# Side-chain substitutions in a minibinder against a Bradyrhizobium Ivy protein

The starting design was a helical minibinder of 92 residues, modelled against an Ivy family c-type lysozyme inhibitor from an unclassified Bradyrhizobium. Every structure and binding outcome described here was predicted by computation, not measured.

Target sequence: MQWQFRLGLVVMYVACSPAIAAEPYLSNMIKKPAYAQTLKSLLDHAGNLPSWTQEVLKPKGARVESTAIHAAINGTVYDVFFSCEPHNCNAAALVVMFAPNGTQAWGALLKEGTISYLGTPSDAQQAVLKKELGPKL

Starting design: QEELILKFLKFKAEEAYELAEEAEEEDEDEEEVKRLEDIANMYESAILLLKRSKSIEEFKELVKQARESTGSKEWAEIEQEINEFIKYVLSQ

This is the structural model for those sequences.
Amino acid sequence: MQWQFRLGLVVMYVACSPAIAAEPYLSNMIKKPAYAQTLKSLLDHAGNLPSWTQEVLKPKGARVESTAIHAAINGTVYDVFFSCEPHNCNAAALVVMFAPNGTQAWGALLKEGTISYLGTPSDAQQAVLKKELGPKL
Amino acid sequence: QEELILKFLKFKAEEAYELAEEAEEEDEDEEEVKRLEDIANMYESAILLLKRSKSIEEFKELVKQARESTGSKEWAEIEQEINEFIKYVLSQ
Repeated sequence: MQWQFRLGLVVMYVACSPAIAAEPYLSNMIKKPAYAQTLKSLLDHAGNLPSWTQEVLKPKGARVESTAIHAAINGTVYDVFFSCEPHNCNAAALVVMFAPNGTQAWGALLKEGTISYLGTPSDAQQAVLKKELGPKL
Repeated sequence: QEELILKFLKFKAEEAYELAEEAEEEDEDEEEVKRLEDIANMYESAILLLKRSKSIEEFKELVKQARESTGSKEWAEIEQEINEFIKYVLSQ
């Protein structure tokens, strides 16, 4: 087997060129007006949000966050962002999912042992959101 | 090796939270308290990256990407400390 890999030149450059742009944080994305407005609308329409979630709307807000992941649902790729309350990430967390170009958002909130959804996500979207809320810290 | 890195990150996050709490109790500059809290939050963020990673090499890459994505002086310092600790762990 070990055939030559004359193709190996192509494979090696693909393997050695993972230097894609770094995945953004939500704090980076909300510098873009569409994402900021969409996120604010999502949170404003949700009731009973813990006060720490207001920090998620601020580029320099006090929160713990992770870089984006990407989820494909029926051929559409969504950007998904995890955030949590400082020093409390296992009990107070928010996952936000954006449609392409920040045109719409959905979320899942972990609060007091309960998961609630924001923005009326589909069953497939809820599965992604819940997975990303999974055990942390 | 991953377990040691996790313990290190948890220690650094807690150390920074304690320093921020002490600074607040001593009525130090709000800016310094914020800086210490941000450092603690960044170490917790690094724990999230560690748990996402499948190897130490991937973890180092994710931390580098966080530095590049934020352009943060604090992330650069945290990256340096993490890389030094990884070097120590790998030398054992």

The binder lay mainly against target loops, with helix 2 at the centre of the interface. Along this helix, Asn41 and Glu44 rested on target Val64, while Leu48 packed against target Ser66, Phe82, Lys136 and Leu137. Lys34, Glu44, Ser45 and Arg52 hydrogen-bonded to the target backbone. Helix 1 reached target His87, and helix 3 met target Ala22, Tyr25 and Asn28.

Each mutant was made from, and compared with, the best design so far, termed the reference. Residues belong to the binder unless marked as the target's.

## Ile47→Phe and Lys51→Gln

The predicted affinity conferred by Ile47→Phe and Lys51→Gln trailed far behind that of the reference. Both original helix 2 residues had packed against target Leu137, and the mutant could not be placed reliably. A rigid ring at position 47 may have fitted poorly there.

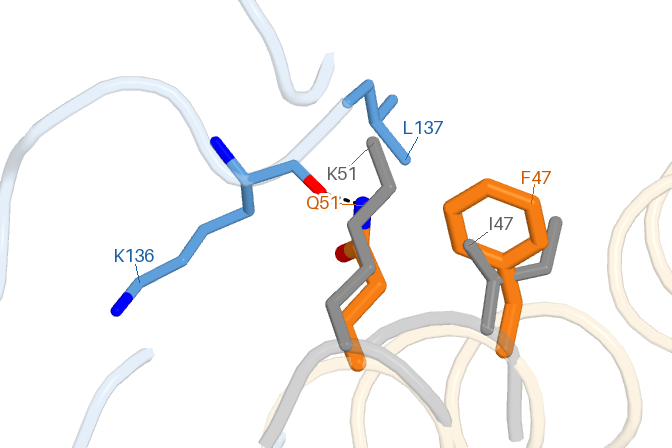
Ile47→Phe and Lys51→Gln beside target Lys136 and Leu137, with old side chains in gray, new ones in orange and target residues in blue. In every panel, a dashed line is a polar contact in that particular model; some don't hold up in repeat predictions, and the text doesn't count them.

## Lys34→His, Leu48→Phe and Arg52→Phe

For Lys34→His, Leu48→Phe and Arg52→Phe, the computed verdict was a large loss. No dependable binding mode emerged. Phenylalanine cannot reproduce the hydrogen bonds from Arg52 to target Ser66 and Thr67, and histidine may have been too short to replace Lys34 at the backbone of target Lys60.

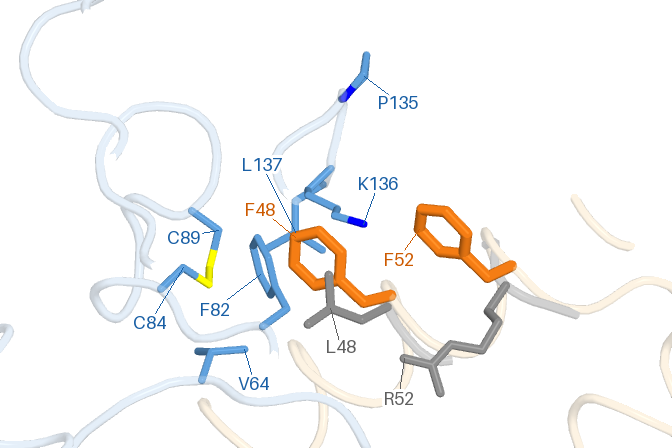
Leu48→Phe and Arg52→Phe, overlaid on the reference pose, with target Val64, Phe82, Lys136 and Leu137.

## Ile47→Phe and Gln65→Leu

With Ile47→Phe and Gln65→Leu, predicted binding strength shrank sharply. Contacts with target Leu137 and Ala22, respectively, gave way to an uncertain placement. Phe47 was shared with the first mutant, making it a suspect, although it was never tested alone.

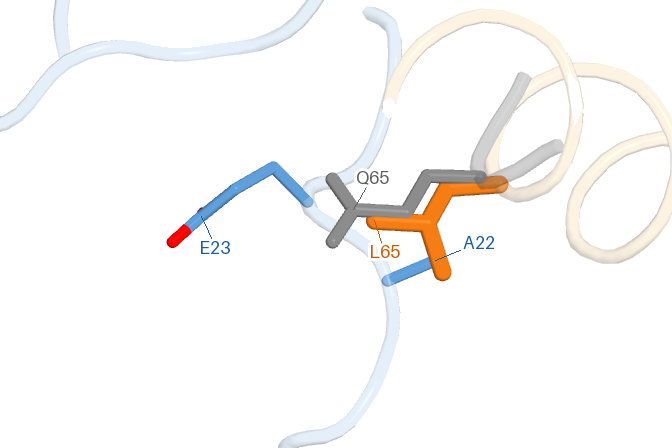
Gln65→Leu, overlaid on the reference pose, near target Ala22 and Glu23.

## Tyr17→Met and Arg52→Val

Tyr17→Met and Arg52→Val gave a modelled affinity far below the reference's. Tyr17 had packed on target His87 and hydrogen-bonded to its backbone. Neither new side chain could donate a hydrogen bond, which may explain why the complex was poorly defined.

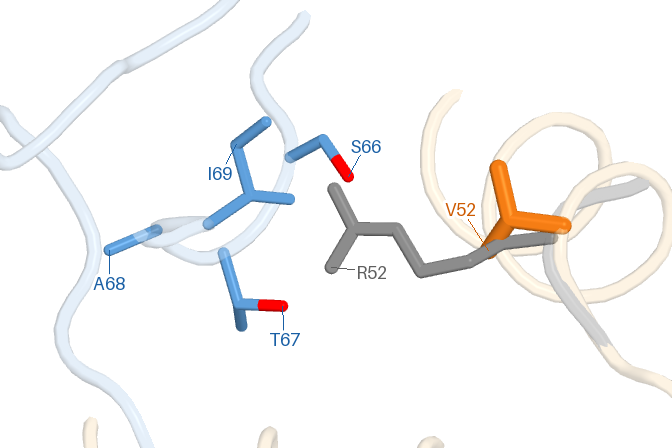
Arg52→Val, overlaid on the reference pose, beside target Ser66 and Thr67.

## Tyr17→Leu and Glu44→His

Tyr17→Leu with Glu44→His was judged a large predicted loss. Both original residues had bonded to the backbone of target His87, so the pair probably disturbed that loop contact from two sides. The mutant's position remained unresolved.

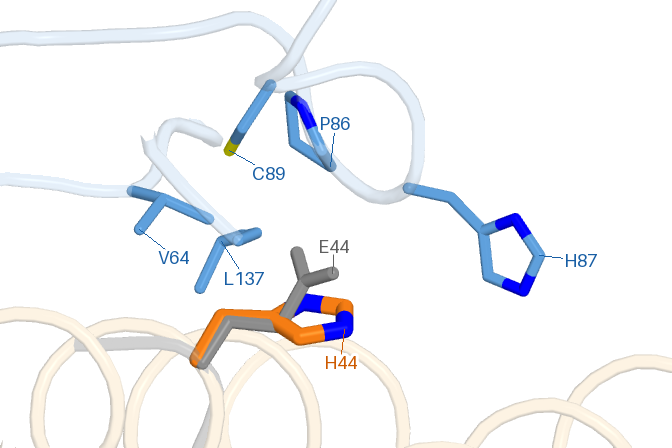
Glu44→His, overlaid on the reference pose, near target Val64, Pro86 and His87.

## Tyr17→Ile and Arg52→Lys

For the Tyr17→Ile and Arg52→Lys mutant, expected binding strength fell steeply. No trustworthy complex was obtained. Lysine kept the charge but lacked the branched guanidinium group that suited target Ser66 and Thr67, although the missing tyrosine could equally have been responsible.

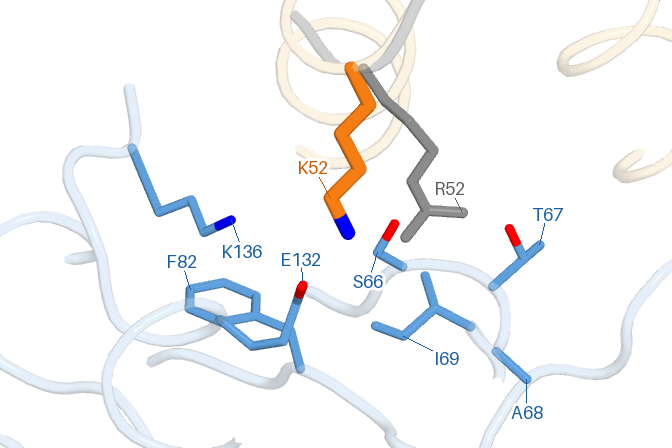
Arg52→Lys, overlaid on the reference pose, with target Ser66, Thr67 and Glu132.

## Glu14→Gly and Asn41→Leu

The predicted affinity conferred by Glu14→Gly and Asn41→Leu roughly equalled that of the reference, which was retained. Leu41 still packed on target Arg63 and Pro86, exchanging target Val64 for Ala62. The hydrogen bonds from positions 14 and 44 to target His87 disappeared, while Ser45 gained one to target Tyr25. These changes may have offset each other.

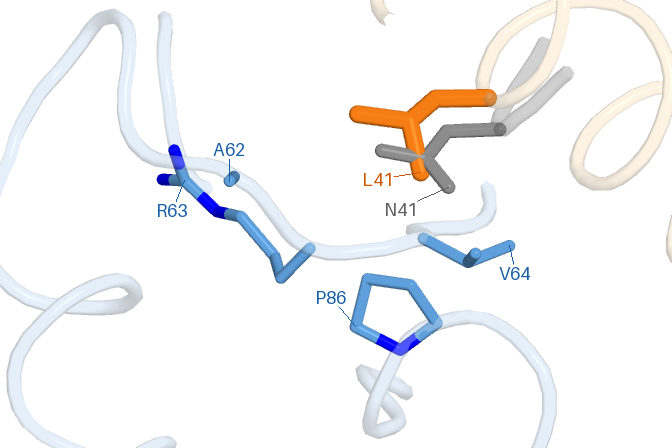
Asn41→Leu among target Ala62, Arg63, Val64 and Pro86.

## Ser45→Tyr and Ile47→Met

The computed verdict on Ser45→Tyr and Ile47→Met was a heavy loss. Ser45 had bonded to the backbone of target Glu65, a close approach that probably left little room for tyrosine. With no reliable arrangement, the effect of methionine beside target Leu137 could not be read.

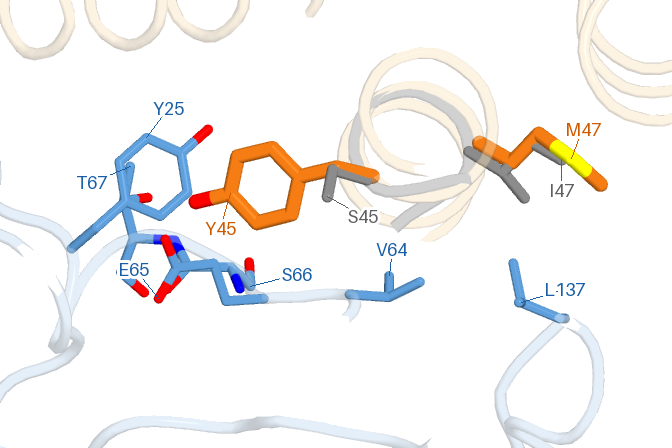
Ser45→Tyr and Ile47→Met, overlaid on the reference pose, with target Val64, Glu65 and Leu137.

## Lys51→Tyr and Ser69→Arg

With Lys51→Tyr and Ser69→Arg, modelled binding weakened greatly. Lys51 had lain against target Leu137, and Ser69 in helix 3 had hydrogen-bonded to target Asn28. The larger replacements may have crowded these sites, as the binder found no well-defined seat.

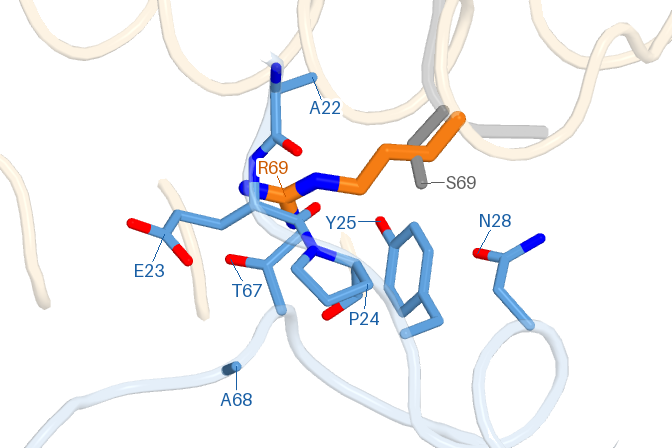
Ser69→Arg, overlaid on the reference pose, near target Pro24, Tyr25 and Asn28.

## Tyr17→Gln and Leu49→Phe

Tyr17→Gln and Leu49→Phe left predicted affinity far short of the reference's. The docking became uncertain. Glutamine offered target His87 no ring, and phenylalanine added bulk where Leu49 had only grazed target Tyr25, Ser66 and Thr67.

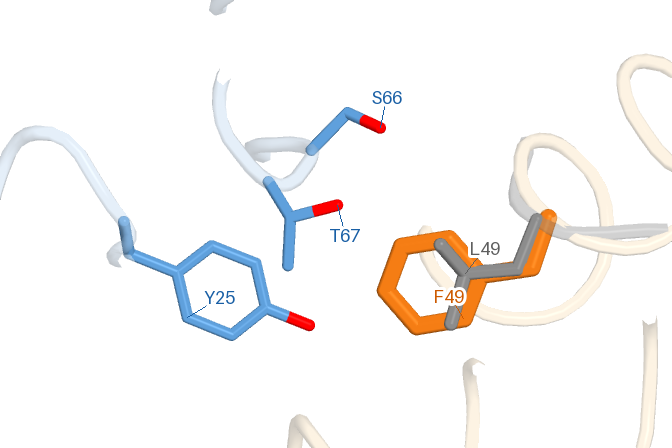
Leu49→Phe, overlaid on the reference pose, facing target Tyr25, Ser66 and Thr67.

## Leu49→Ala, Lys51→Gln and Gln65→Leu

For Leu49→Ala, Lys51→Gln and Gln65→Leu, the computed verdict was a large gain, and this mutant became the reference. Gln51 kept the packing on target Leu137 and added a hydrogen bond to its backbone. Leu65 packed on target Pro24, a suitably nonpolar partner, in place of Ala22. Elsewhere, Arg52 gained a salt bridge with target Glu132, Leu48 reached target Glu65 and Ser69 met target Pro24, while Thr70 left target Tyr25.

Ala49 made no lasting contact, but its small size may have let the helices settle differently. No single substitution could be credited. Gln51 and Leu65 had each fared badly alongside Phe47, which strengthened the suspicion against that ring.

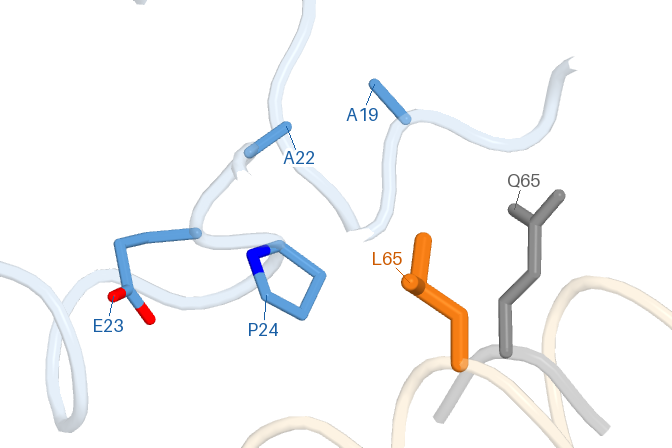
Gln65→Leu beside target Ala22, Glu23 and Pro24.

## Leu48→Lys and Gln51→Ile

With Leu48→Lys and Gln51→Ile, expected binding strength dropped sharply. No credible placement remained. Lysine put a charge where leucine had packed on target Val64 and Phe82, close to the positive target Lys136. Isoleucine, in turn, could not keep the side-chain hydrogen bond to target Leu137.

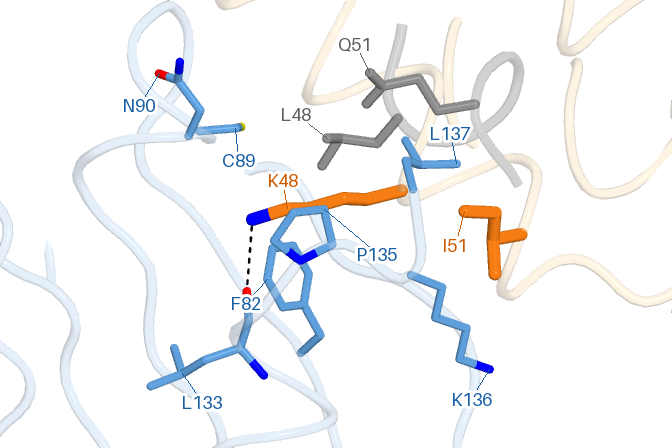
Leu48→Lys and Gln51→Ile with target Phe82, Lys136 and Leu137.

## Glu44→Met and Gln51→Asn

The predicted affinity conferred by Glu44→Met and Gln51→Asn exceeded that of the reference, and both were carried forward. Met44 gave up the bond to target His87 but packed on target Leu137 as well as Val64. The shorter Asn51 bonded to the backbone of target Lys136 instead of Leu137. Either change could have supplied the gain.

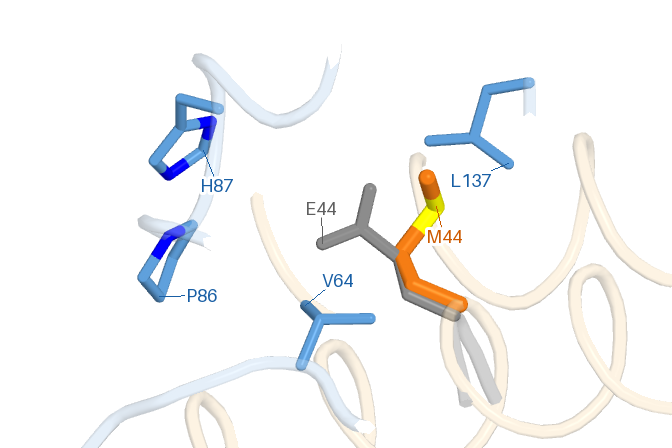
Glu44→Met among target Val64, Pro86, His87 and Leu137.

## Leu4→Glu, Thr70→His and Leu90→Glu

Leu4→Glu, Thr70→His and Leu90→Glu together registered a large predicted loss. Position 70 went from brushing target Asn28 to brushing target Pro59 and Lys60, and Asn41 lost contact with target Arg63. Positions 4 and 90, in helices 1 and 4, did not engage the target before or after, so charges there may have acted by unsettling the binder's own fold.

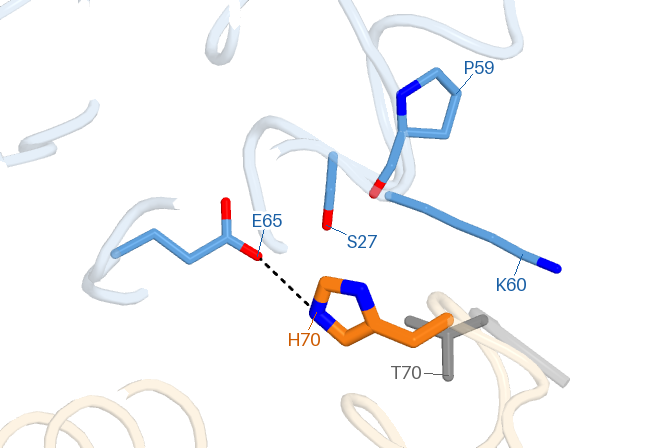
Thr70→His, with the old binder overlaid on the new pose, near target Ser27, Pro59 and Lys60.

## Ser45→His, Ala66→Ile and Ser69→Tyr

For the Ser45→His, Ala66→Ile and Ser69→Tyr mutant, computed binding strength declined severely. The small originals had sat against target Glu65, Tyr25 and Asn28, respectively. Enlarging them probably held the binder off the surface, consistent with its ill-defined position.

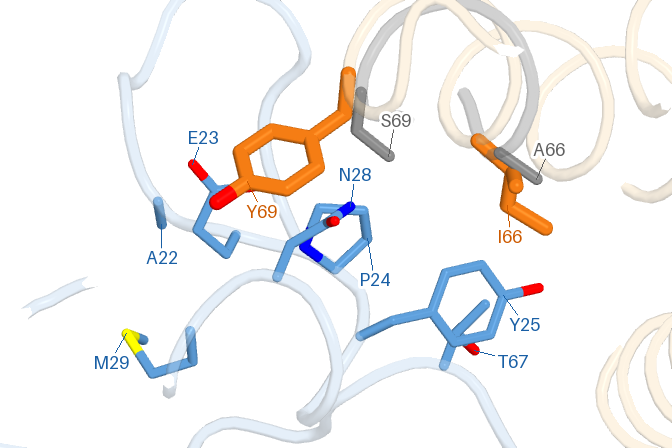
Ala66→Ile and Ser69→Tyr, overlaid on the reference pose, with target Pro24, Tyr25 and Asn28.

## Asn41→Phe, Arg52→Lys and Leu65→Arg

Asn41→Phe, Arg52→Lys and Leu65→Arg gave a modelled affinity far beneath the reference's. The complex could not be predicted with confidence. Phe41 added bulk against target Val64 and Pro86, Arg65 brought charge to target Pro24, and Lys52 may not have bridged target Ser66, Thr67 and Glu132 as arginine had.

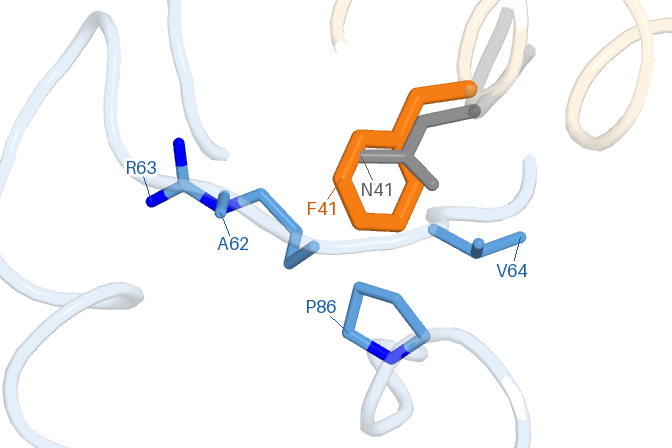
Asn41→Phe, overlaid on the reference pose, beside target Arg63, Val64 and Pro86.

## Met44→Glu and Thr70→His

The computed verdict on Met44→Glu and Thr70→His was a gain, and this mutant became the reference. Glu44 recovered its bond to the backbone of target His87 while giving up target Leu137. His70 packed on target Tyr25, a plausible pairing of rings, and Ser69 also reached that tyrosine. In hindsight, methionine was dispensable, and the earlier loss involving His70 more likely came from the accompanying glutamates at positions 4 and 90.

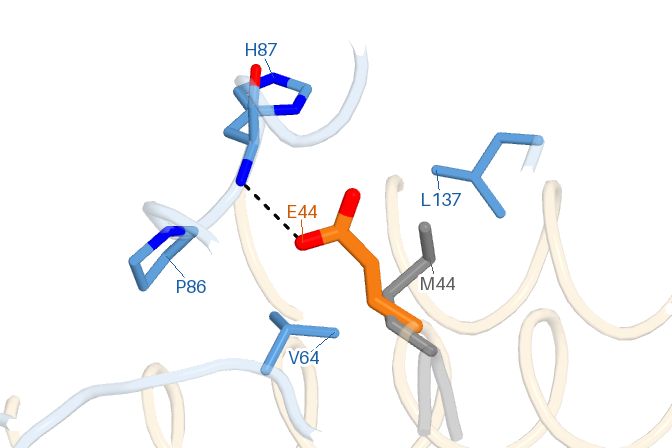
Met44→Glu among target Val64, Pro86, His87 and Leu137.

## Glu44→Asp and Ser45→Asp

With Glu44→Asp and Ser45→Asp, predicted binding strength shrank drastically. The binder had no dependable orientation. Asp44 may have been too short to span target Val64 and His87, while Asp45 replaced a hydrogen-bonding hydroxyl with a negative charge beside target Glu65.

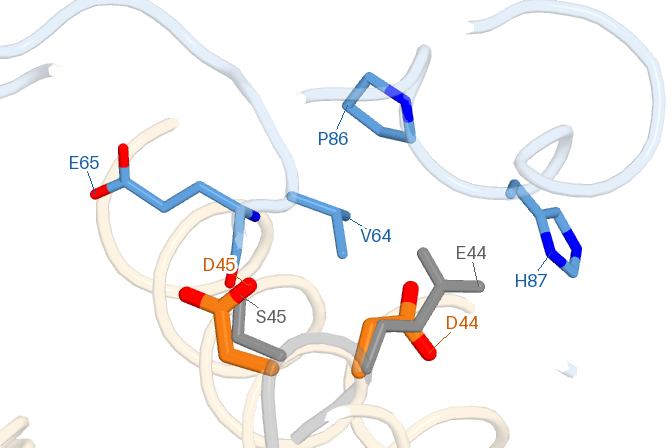
Glu44→Asp and Ser45→Asp, overlaid on the reference pose, with target Val64, Glu65 and His87.

## Tyr17→His, Ile47→Val and Leu62→Met

The predicted affinity conferred by Tyr17→His, Ile47→Val and Leu62→Met trailed the reference's by a wide margin. Yet His17 kept the packing on target His87 and added a hydrogen bond, Val47 still touched target Leu137, and the backbone of Met62 bonded to target Tyr25, which leucine had only skimmed. These contacts did not explain the loss.

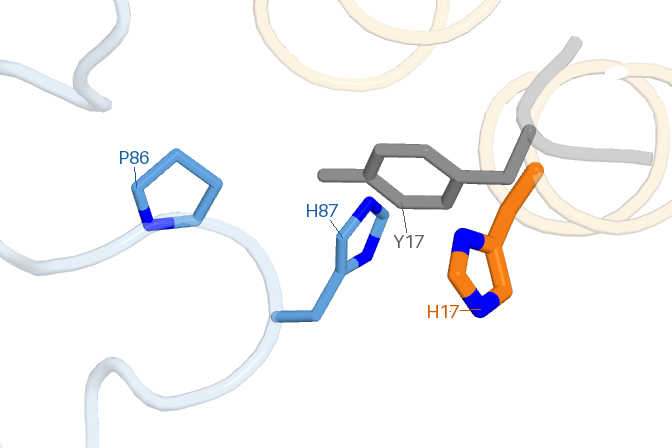
Tyr17→His beside target Pro86 and His87.

## The resulting design and the target's preferences

The best design was the reference established by Met44→Glu and Thr70→His. It differed from the start by Leu49→Ala, Lys51→Asn, Gln65→Leu and Thr70→His, and its predicted binding was far better, with a confidently modelled interface.

Final design: QEELILKFLKFKAEEAYELAEEAEEEDEDEEEVKRLEDIANMYESAILALNRSKSIEEFKELVKLARESHGSKEWAEIEQEINEFIKYVLSQ

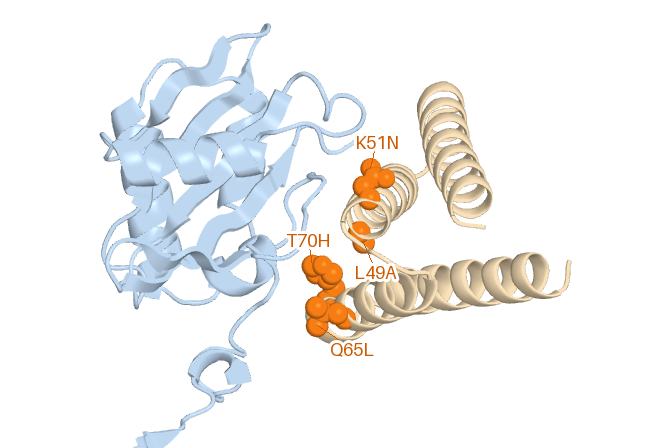
The whole final complex, with the target in pale blue, the binder in pale orange and side chains that differ from the start as orange spheres.

Because substitutions always came in groups, the preferences at individual positions remained inferences. The predictions favored an interface carried by helix 2, with aliphatic Leu48 against target Val64 and Phe82, Ile47 against target Leu137, and Arg52 linking target Ser66, Thr67 and Glu132. Around these, they favored side chains able to bond to the target backbone: Lys34, Ser45 and an amide at position 51. Position 44 accepted glutamate or methionine, both long enough to pack on target Val64. On the flanks, the preferred residues were Tyr17 against target His87, Leu65 against target Pro24 and His70 against target Tyr25.

The predictions also favored keeping positions 45, 49, 66 and 69 small. They argued against phenylalanine at 41, 47 or 48, lysine at 48, aspartates at 44 and 45, replacing Tyr17 or Arg52, and introducing charge at Leu4 and Leu90, even though these two lay outside the interface.